# Fitting an antibody to an acidic face of CbtA

How does an antibody grip a surface where negative charges sit beside greasy side chains? Carboxylates need polar partners, while exposed leucines and phenylalanines favor a close, nonpolar cover. That was the problem at this site on an Enterobacteriaceae CbtA family protein, the toxin of a toxin–antitoxin system. Every structure and binding effect here came from a prediction model, not from measurement.

Target: MTEEQHHWQTVAGVLLSRHYGLTLNDTDLCEEVCVITMQEAGLRPYEAINDLAEKFDLERIDVNDYQQLSPPISLAHELRVLRELASH

Starting antibody Fv: VH: EVQLVESGGGLVQPGGSLRLSCAASGFTPRYYSDHWVRQAPGKGLEWVASIRTHNGNTYYADSVKGRFTISADTSKNTAYLQMNSLRAEDTAVYYCARRRLGRSKAYWGQGTLVTVSS VL: DIQMTQSPSSLSASVGDRVTITCRASQSILFELAWYQQKPGKAPKLLIYSAAVLQSGVPSRFSGSRSGTDFTLTISSLQPEDFATYYCQQLESIPTTFGQGTKVEIK

Predicted starting complex, target first:
Amino acid sequence: MTEEQHHWQTVAGVLLSRHYGLTLNDTDLCEEVCVITMQEAGLRPYEAINDLAEKFDLERIDVNDYQQLSPPISLAHELRVLRELASH
Amino acid sequence: EVQLVESGGGLVQPGGSLRLSCAASGFTPRYYSDHWVRQAPGKGLEWVASIRTHNGNTYYADSVKGRFTISADTSKNTAYLQMNSLRAEDTAVYYCARRRLGRSKAYWGQGTLVTVSS
Amino acid sequence: DIQMTQSPSSLSASVGDRVTITCRASQSILFELAWYQQKPGKAPKLLIYSAAVLQSGVPSRFSGSRSGTDFTLTISSLQPEDFATYYCQQLESIPTTFGQGTKVEIK
């Protein structure tokens, strides 16, 4: 994988862990072929995670008890991850 | 990592019933699905039924719908296939398989033979 | 339902030959395809998952590739233990359908 593809995967992994309590290994996003396919389709990491969550009815772990649905994550969540990674 | 052992196969008359079990050991992911796949003698592999264990959704091949019921007992790490109104064409080796949701990688058991004949 | 059309249904080959087997999906499944090897009386053995990822312990002579909805399993130099029946399976959606199988026989 290219450096850009590795970065895409890293961001996806943080979003998975933070919002769903999953690892890359729980999904095909651990695989190079999946990362390349998603990036070539023009999907941002948060969009790929939302597609996965919708397909499998995944539940957010970072929302309060009063929500009846797991709301999708947003570009704002991804931008926060990007800022955090840039400070390292 | 995950080991699957099927049991409950045997000889049964047409119209009879059997219950298959698939006992899993090893790592259990947070989100997974269990599957039954069968193979009639000399034939290819045919998907039979699936269950997504986190939400309980079940899915069946048209050939078994209404006659077979897939279920899971997550506390026992075991999936089941209740087979009712059995027919001769249900004769097959029955395999269970498990996959993490979102993975195209599945773990398979060794299979259990079901024979439906007079 | 997604149909998997596997070809050929059988082939004869010699030890050392390059063997290719194809599966075509009736609609997009992206990379969600697995390849299995099965010997008589045995459970299917996973060779390739995610279209191209080699399962641990599988010899490197096995490889998988994807072009759109066309998937290929290649054995670069056939060995005596590779005479078996091979199946593809799509795992994009339930029902997770199989190809009809390809029997690889000794010439």

Residues are numbered sequentially along each chain, without an antibody numbering scheme. Each trial edited the best design so far, called the reference.

## The acidic stretch and the Lys55–Glu59 edge

Trial 1 combined heavy-chain R103K with light-chain E92D. Arg103 had formed salt bridges with target Asp28 and Glu31, and Glu92 with target Lys55. Predicted binding went up, and both edits entered the reference. Lys103 gave up its bridges but hydrogen-bonded to the backbone of target Asn25 and Thr27, while Asp92 held on to Lys55. Heavy-chain Arg30 and Arg52 gained bridges to target Glu59 and Asp57, so the benefit may have been spread across the interface.

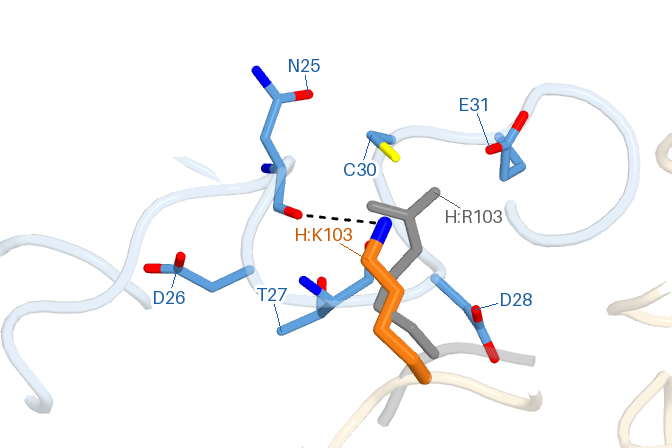
Heavy-chain R103K, with the old side chain in gray, the new in orange, and target residues including Asn25, Thr27, Asp28 and Glu31 in blue. Dashes in these pictures mark polar contacts in a single prediction; only those that persist from model to model count as bonds in the text.

Trial 2 made heavy-chain Y31W/R52K and light-chain L30T. Tyr31 had touched target Leu22, Leu58 and Glu59; Arg52 had engaged Lys55, Phe56 and Asp57; Leu30 had rested against Thr37. The variant was a worse predicted binder than the reference. Trp31 kept only Leu22, Lys52 kept only the Asp57 bridge, and Thr30 lost steady contact. Lysine preserved the charge but apparently could not replace arginine's broad, hydrogen-bonding tip.

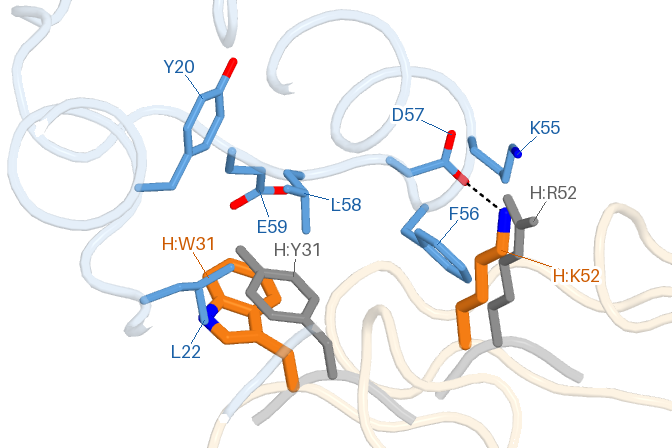
Heavy-chain Y31W/R52K near target Leu22 and Lys55 through Glu59.

Trial 3 tried heavy-chain Y31R/K103P and light-chain A52N, replacing the tyrosine by target Leu22, the lysine bonded to the target backbone, and an alanine grazing target Val33. The modelled hold loosened greatly. The antibody shifted, Pro103 landed against target Cys34 and Met38, Arg31 met Leu22 and Asp26, and Asn52 had no steady partner. Proline cannot donate hydrogen bonds, which may have unmoored the loop.

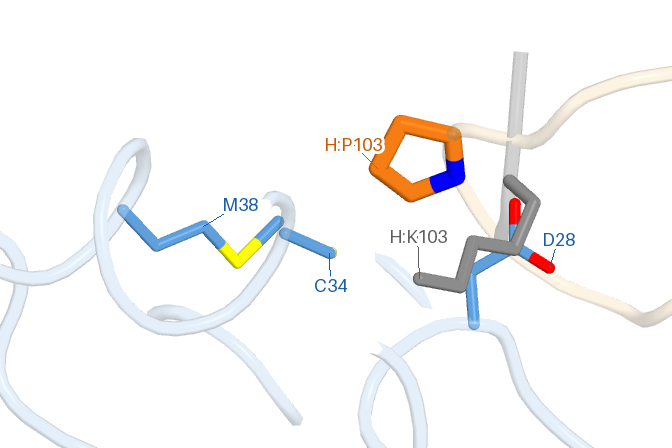
Heavy-chain K103P, with the old binder laid onto the new pose, near target Asp28, Cys34 and Met38.

Trial 4 paired heavy-chain Y31R/H54Y. Tyr31 had spanned target Leu22 and Leu58, and His54 had bonded to the backbone of Phe56 and Asp57. Predicted binding went down. Arg31 only brushed Leu22, and Tyr54 kept just the Phe56 bond. In this setting, new contacts from heavy-chain Tyr59 and Leu101 seemingly did not make up the loss.

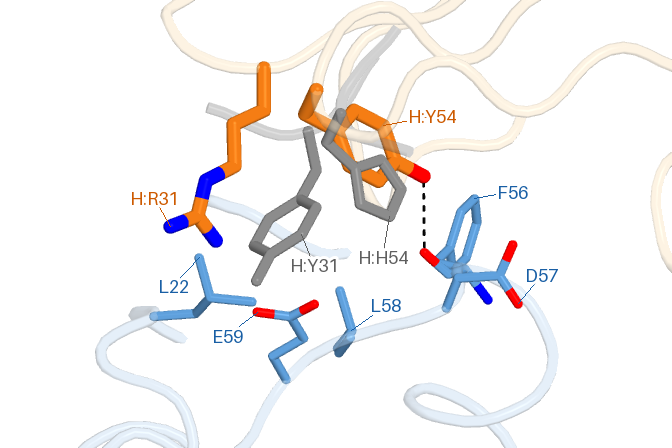
Heavy-chain Y31R/H54Y beside target Leu22 and Phe56 through Glu59.

## Around target Asp28

Trial 5 introduced heavy-chain G102W/S104R. Gly102 had made a backbone-to-backbone hydrogen bond with target Asp28, which Ser104 held through both backbone and side chain. The variant was a far worse predicted binder. Trp102 kept its bond and reached target Thr27 and Leu58, but Arg104 let go of Asp28 and sat near Lys55. Lost bonds and repulsion between like charges plausibly contributed.

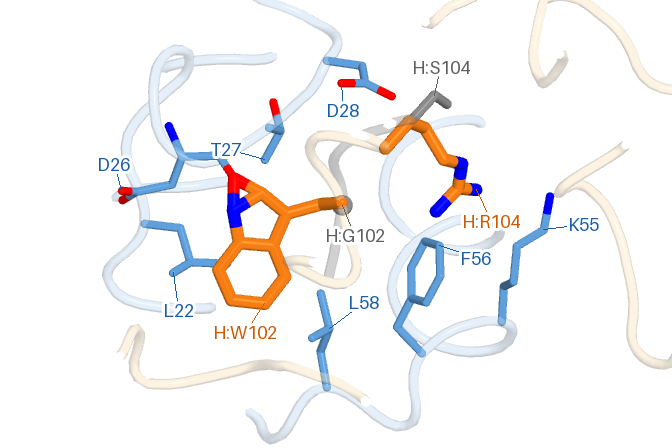
Heavy-chain G102W/S104R among target Thr27, Asp28, Lys55 and Leu58.

Trial 6 joined heavy-chain S104L to light-chain F31Q. Ser104 had bonded to target Asp28, and Phe31 had covered Asp28, Cys34, Thr37 and Met38. The predicted grip weakened sharply. The model could not place the antibody reliably, so there were no new contacts to read. Losing either the hydroxyl or the aromatic cover could have mattered.

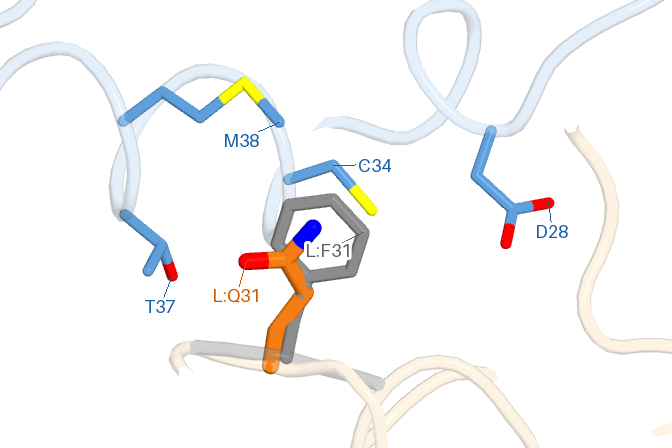
Light-chain F31Q with target Asp28, Cys34, Thr37 and Met38.

Trial 7 made heavy-chain G102Y and light-chain S50Y, at two small residues that had hydrogen-bonded to target Asp28. Computed binding fell steeply. Yet Tyr102 touched target Leu22, Thr27, Leu52, Phe56 and Leu58, and Tyr50 lay against Asp28, Val33 and Cys34. Heavy-chain bonds to target Asp57 and Glu59 disappeared, suggesting that the added bulk disturbed the fit elsewhere.

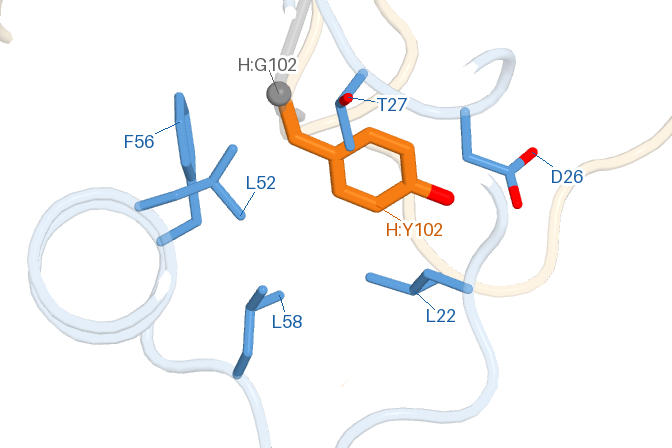
Heavy-chain G102Y with target Leu22, Thr27, Leu52, Phe56 and Leu58.

Trial 8 combined heavy-chain Y31F with light-chain S50R/V53Y. Tyr31 had bonded to the backbone of target Glu59, Ser50 had bonded to Asp28, and Val53 had touched Glu31. This variant was predicted to bind far worse than the reference, and its placement was too uncertain to interpret. Arginine might have seemed a natural partner for Asp28, but, like tyrosine, it may have been too large at position 50.

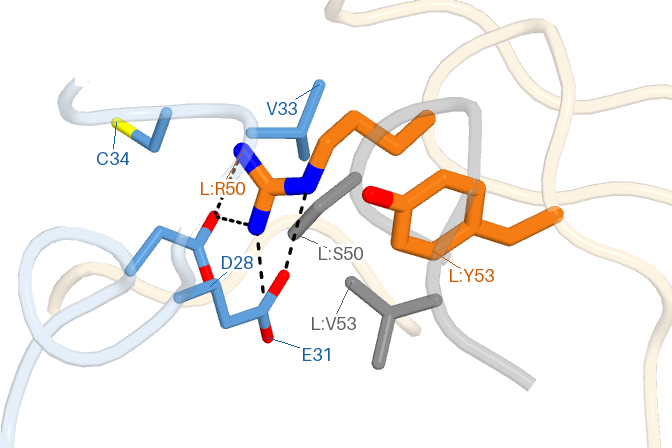
Light-chain S50R/V53Y with target Asp28, Glu31, Val33 and Cys34.

## Target Phe56 and its surroundings

Trial 9 brought together heavy-chain R52N/H54Y and light-chain V53I. Arg52 and His54 had gripped target Lys55 through Asp57, while Val53 had met Glu31. The modelled hold became much looser. Asn52 scarcely reached Phe56 and Asp57, Tyr54 leaned on Glu59 without its backbone bond, and Ile53 moved to Val33. As in trial 2, arginine's reach and hydrogen bonding were probably missed.

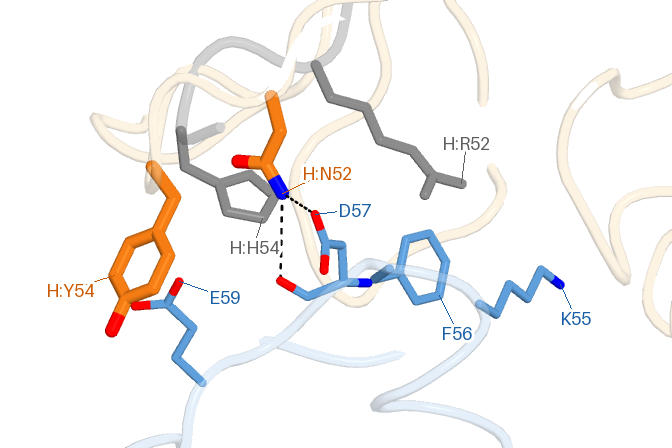
Heavy-chain R52N/H54Y along target Lys55, Phe56, Asp57 and Glu59.

Trial 10 tested heavy-chain Y31V/G102I/S104H, replacing the tyrosine over target Leu22 and Leu58 and two partners of Asp28. Predicted binding declined. Val31 hardly touched Leu22. Ile102 reached Thr27, Phe56 and Leu58 but lost its backbone bond to Asp28, and His104 bonded to Asp28 through its backbone alone. Added nonpolar contact again seemed a poor trade for precise hydrogen bonds.

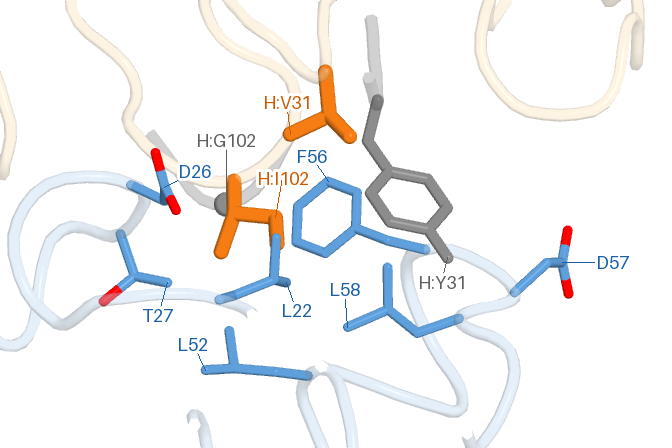
Heavy-chain Y31V/G102I near target Leu22, Thr27, Phe56 and Leu58.

Trial 11 made heavy-chain H54N and light-chain F31Y. His54 had bonded to the backbone of target Phe56 and Asp57, and Phe31 had covered the patch around Cys34. The result was a weaker predicted binder. Both replacements kept their predecessors' contacts, leaving no clear local explanation, although heavy-chain Arg100 no longer nestled against target Asp26.

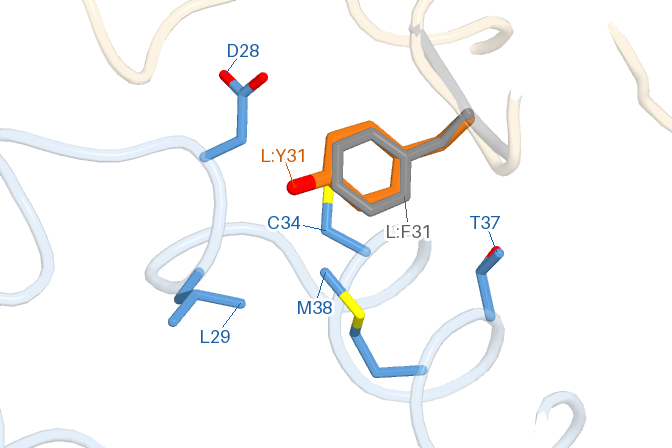
Light-chain F31Y against target Asp28, Leu29, Cys34, Thr37 and Met38.

Trial 12 tried light-chain E32Y/D92Y. Both acids had formed salt bridges with target Lys55, though Glu32 also lay near the like-charged Asp28. The predicted hold was about unchanged, and the reference stayed. Tyr32 settled against Phe56 and Tyr92 against Lys55. Aromatic contact and relief of repulsion may have balanced the lost bridges.

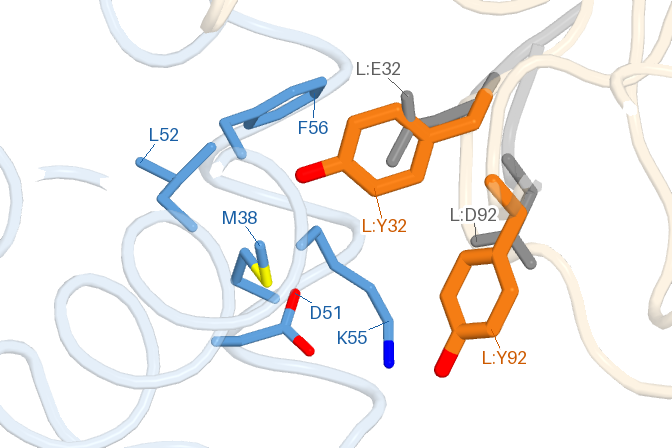
Light-chain E32Y/D92Y near target Met38, Lys55 and Phe56.

Trial 13 paired heavy-chain L101H with light-chain L30E. These leucines had touched target Phe56 and Thr37, respectively. Computed binding dropped. His101 stayed against Phe56 and bonded to its backbone, but heavy-chain His54 lost its own bond there, and Glu30 only skimmed Met38. Polar replacements may have suited these nonpolar contacts poorly.

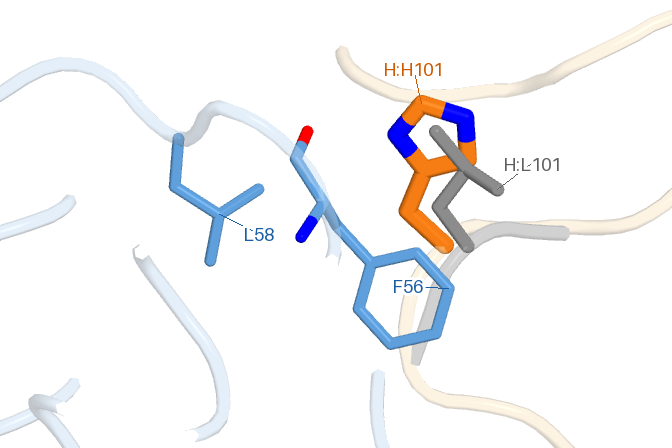
Heavy-chain L101H beside target Phe56 and Leu58.

Trial 14 combined heavy-chain H54Y/L101P with light-chain E32Y. His54 had bonded to the backbone of target Phe56 and Asp57, Leu101 had touched Phe56, and Glu32 had sat between Lys55 and Asp28. The variant was a better predicted binder, and all three edits were carried forward. Tyr54 kept the Phe56 bond, Pro101 contacted both Phe56 and Leu58, and Tyr32 covered Lys55 and Phe56. Enclosing Phe56 and perhaps stiffening the loop could explain the gain. Both tyrosines had appeared earlier without a win, so the combination probably mattered.

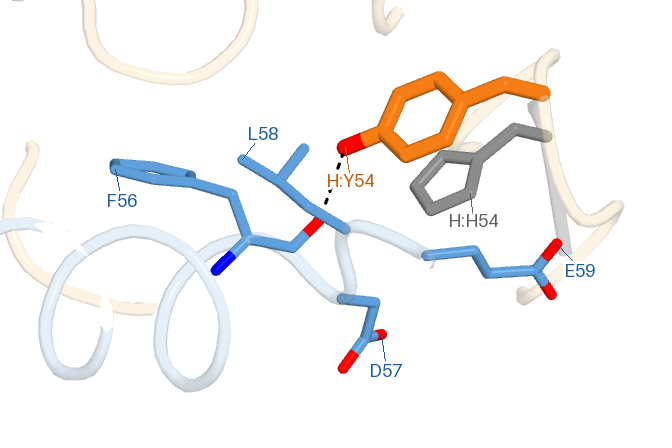
Heavy-chain H54Y beside target Phe56, Asp57, Leu58 and Glu59.

## Target Leu22 and Asp28

Trial 15 made heavy-chain Y31R and light-chain S50A. In the updated reference, Tyr31 had touched only target Leu22, and Ser50 had hydrogen-bonded to Asp28. The predicted hold tightened, and both edits were kept. Arg31 stayed against Leu22 and bonded to the backbone of Tyr20 and Gly21, Ala50 rested against Asp28, and heavy-chain Tyr54 reached Leu58. Arg31 had lacked those bonds in trials 3 and 4, so its value likely depended on its surroundings, and Ala50 may have shared the credit.

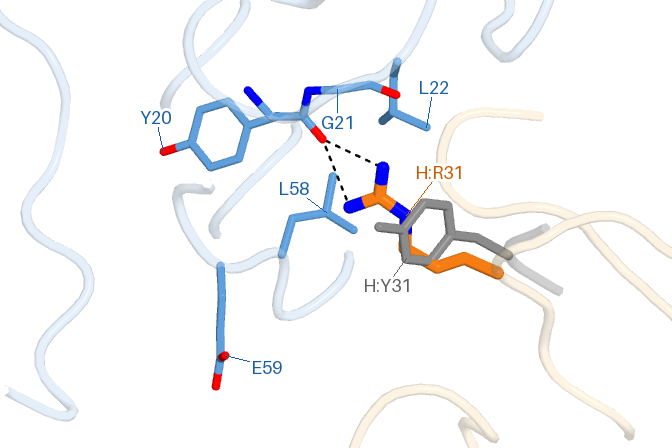
Heavy-chain Y31R near target Tyr20, Gly21 and Leu22.

## What this target wants

The best design came from trial 15 and carried heavy-chain Y31R/H54Y/L101P/R103K and light-chain E32Y/S50A/E92D. It was predicted to bind far better than the start, with a confidently modelled interface.

Final design: VH: EVQLVESGGGLVQPGGSLRLSCAASGFTPRRYSDHWVRQAPGKGLEWVASIRTYNGNTYYADSVKGRFTISADTSKNTAYLQMNSLRAEDTAVYYCARRRPGKSKAYWGQGTLVTVSS VL: DIQMTQSPSSLSASVGDRVTITCRASQSILFYLAWYQQKPGKAPKLLIYAAAVLQSGVPSRFSGSRSGTDFTLTISSLQPEDFATYYCQQLDSIPTTFGQGTKVEIK

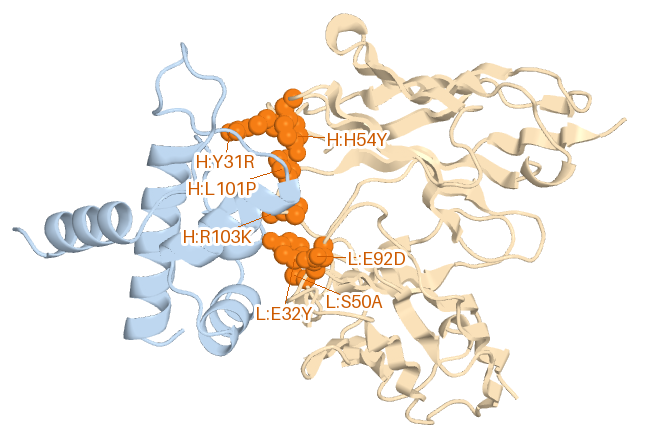
The final complex, with the target pale blue, the binder pale orange, and side chains that differ from the start as orange spheres.

Along the target's acidic stretch, the predictions favor heavy-chain Gly102 and Ser104 bonding to Asp28, Arg100 pairing with Asp26, and Lys103 donating bonds to the nearby backbone. Light-chain position 50 appears to need a small side chain.

Around target Phe56, they favor the rings of heavy-chain Pro101 and Tyr54 and light-chain Tyr32 together, with heavy-chain Arg52 bridging to Asp57 and light-chain Asp92 to Lys55. In that setting, heavy-chain Arg31 can reach the backbone beside target Leu22. Light-chain Leu30 and Phe31 provide nonpolar cover around target Met38.

The predictions discourage bulk at heavy-chain 102 and 104 or light-chain 50, proline at heavy-chain 103, replacing heavy-chain Arg52, and added polarity at light-chain 30 and 31. Because every trial changed several residues, these preferences are inferences from combinations.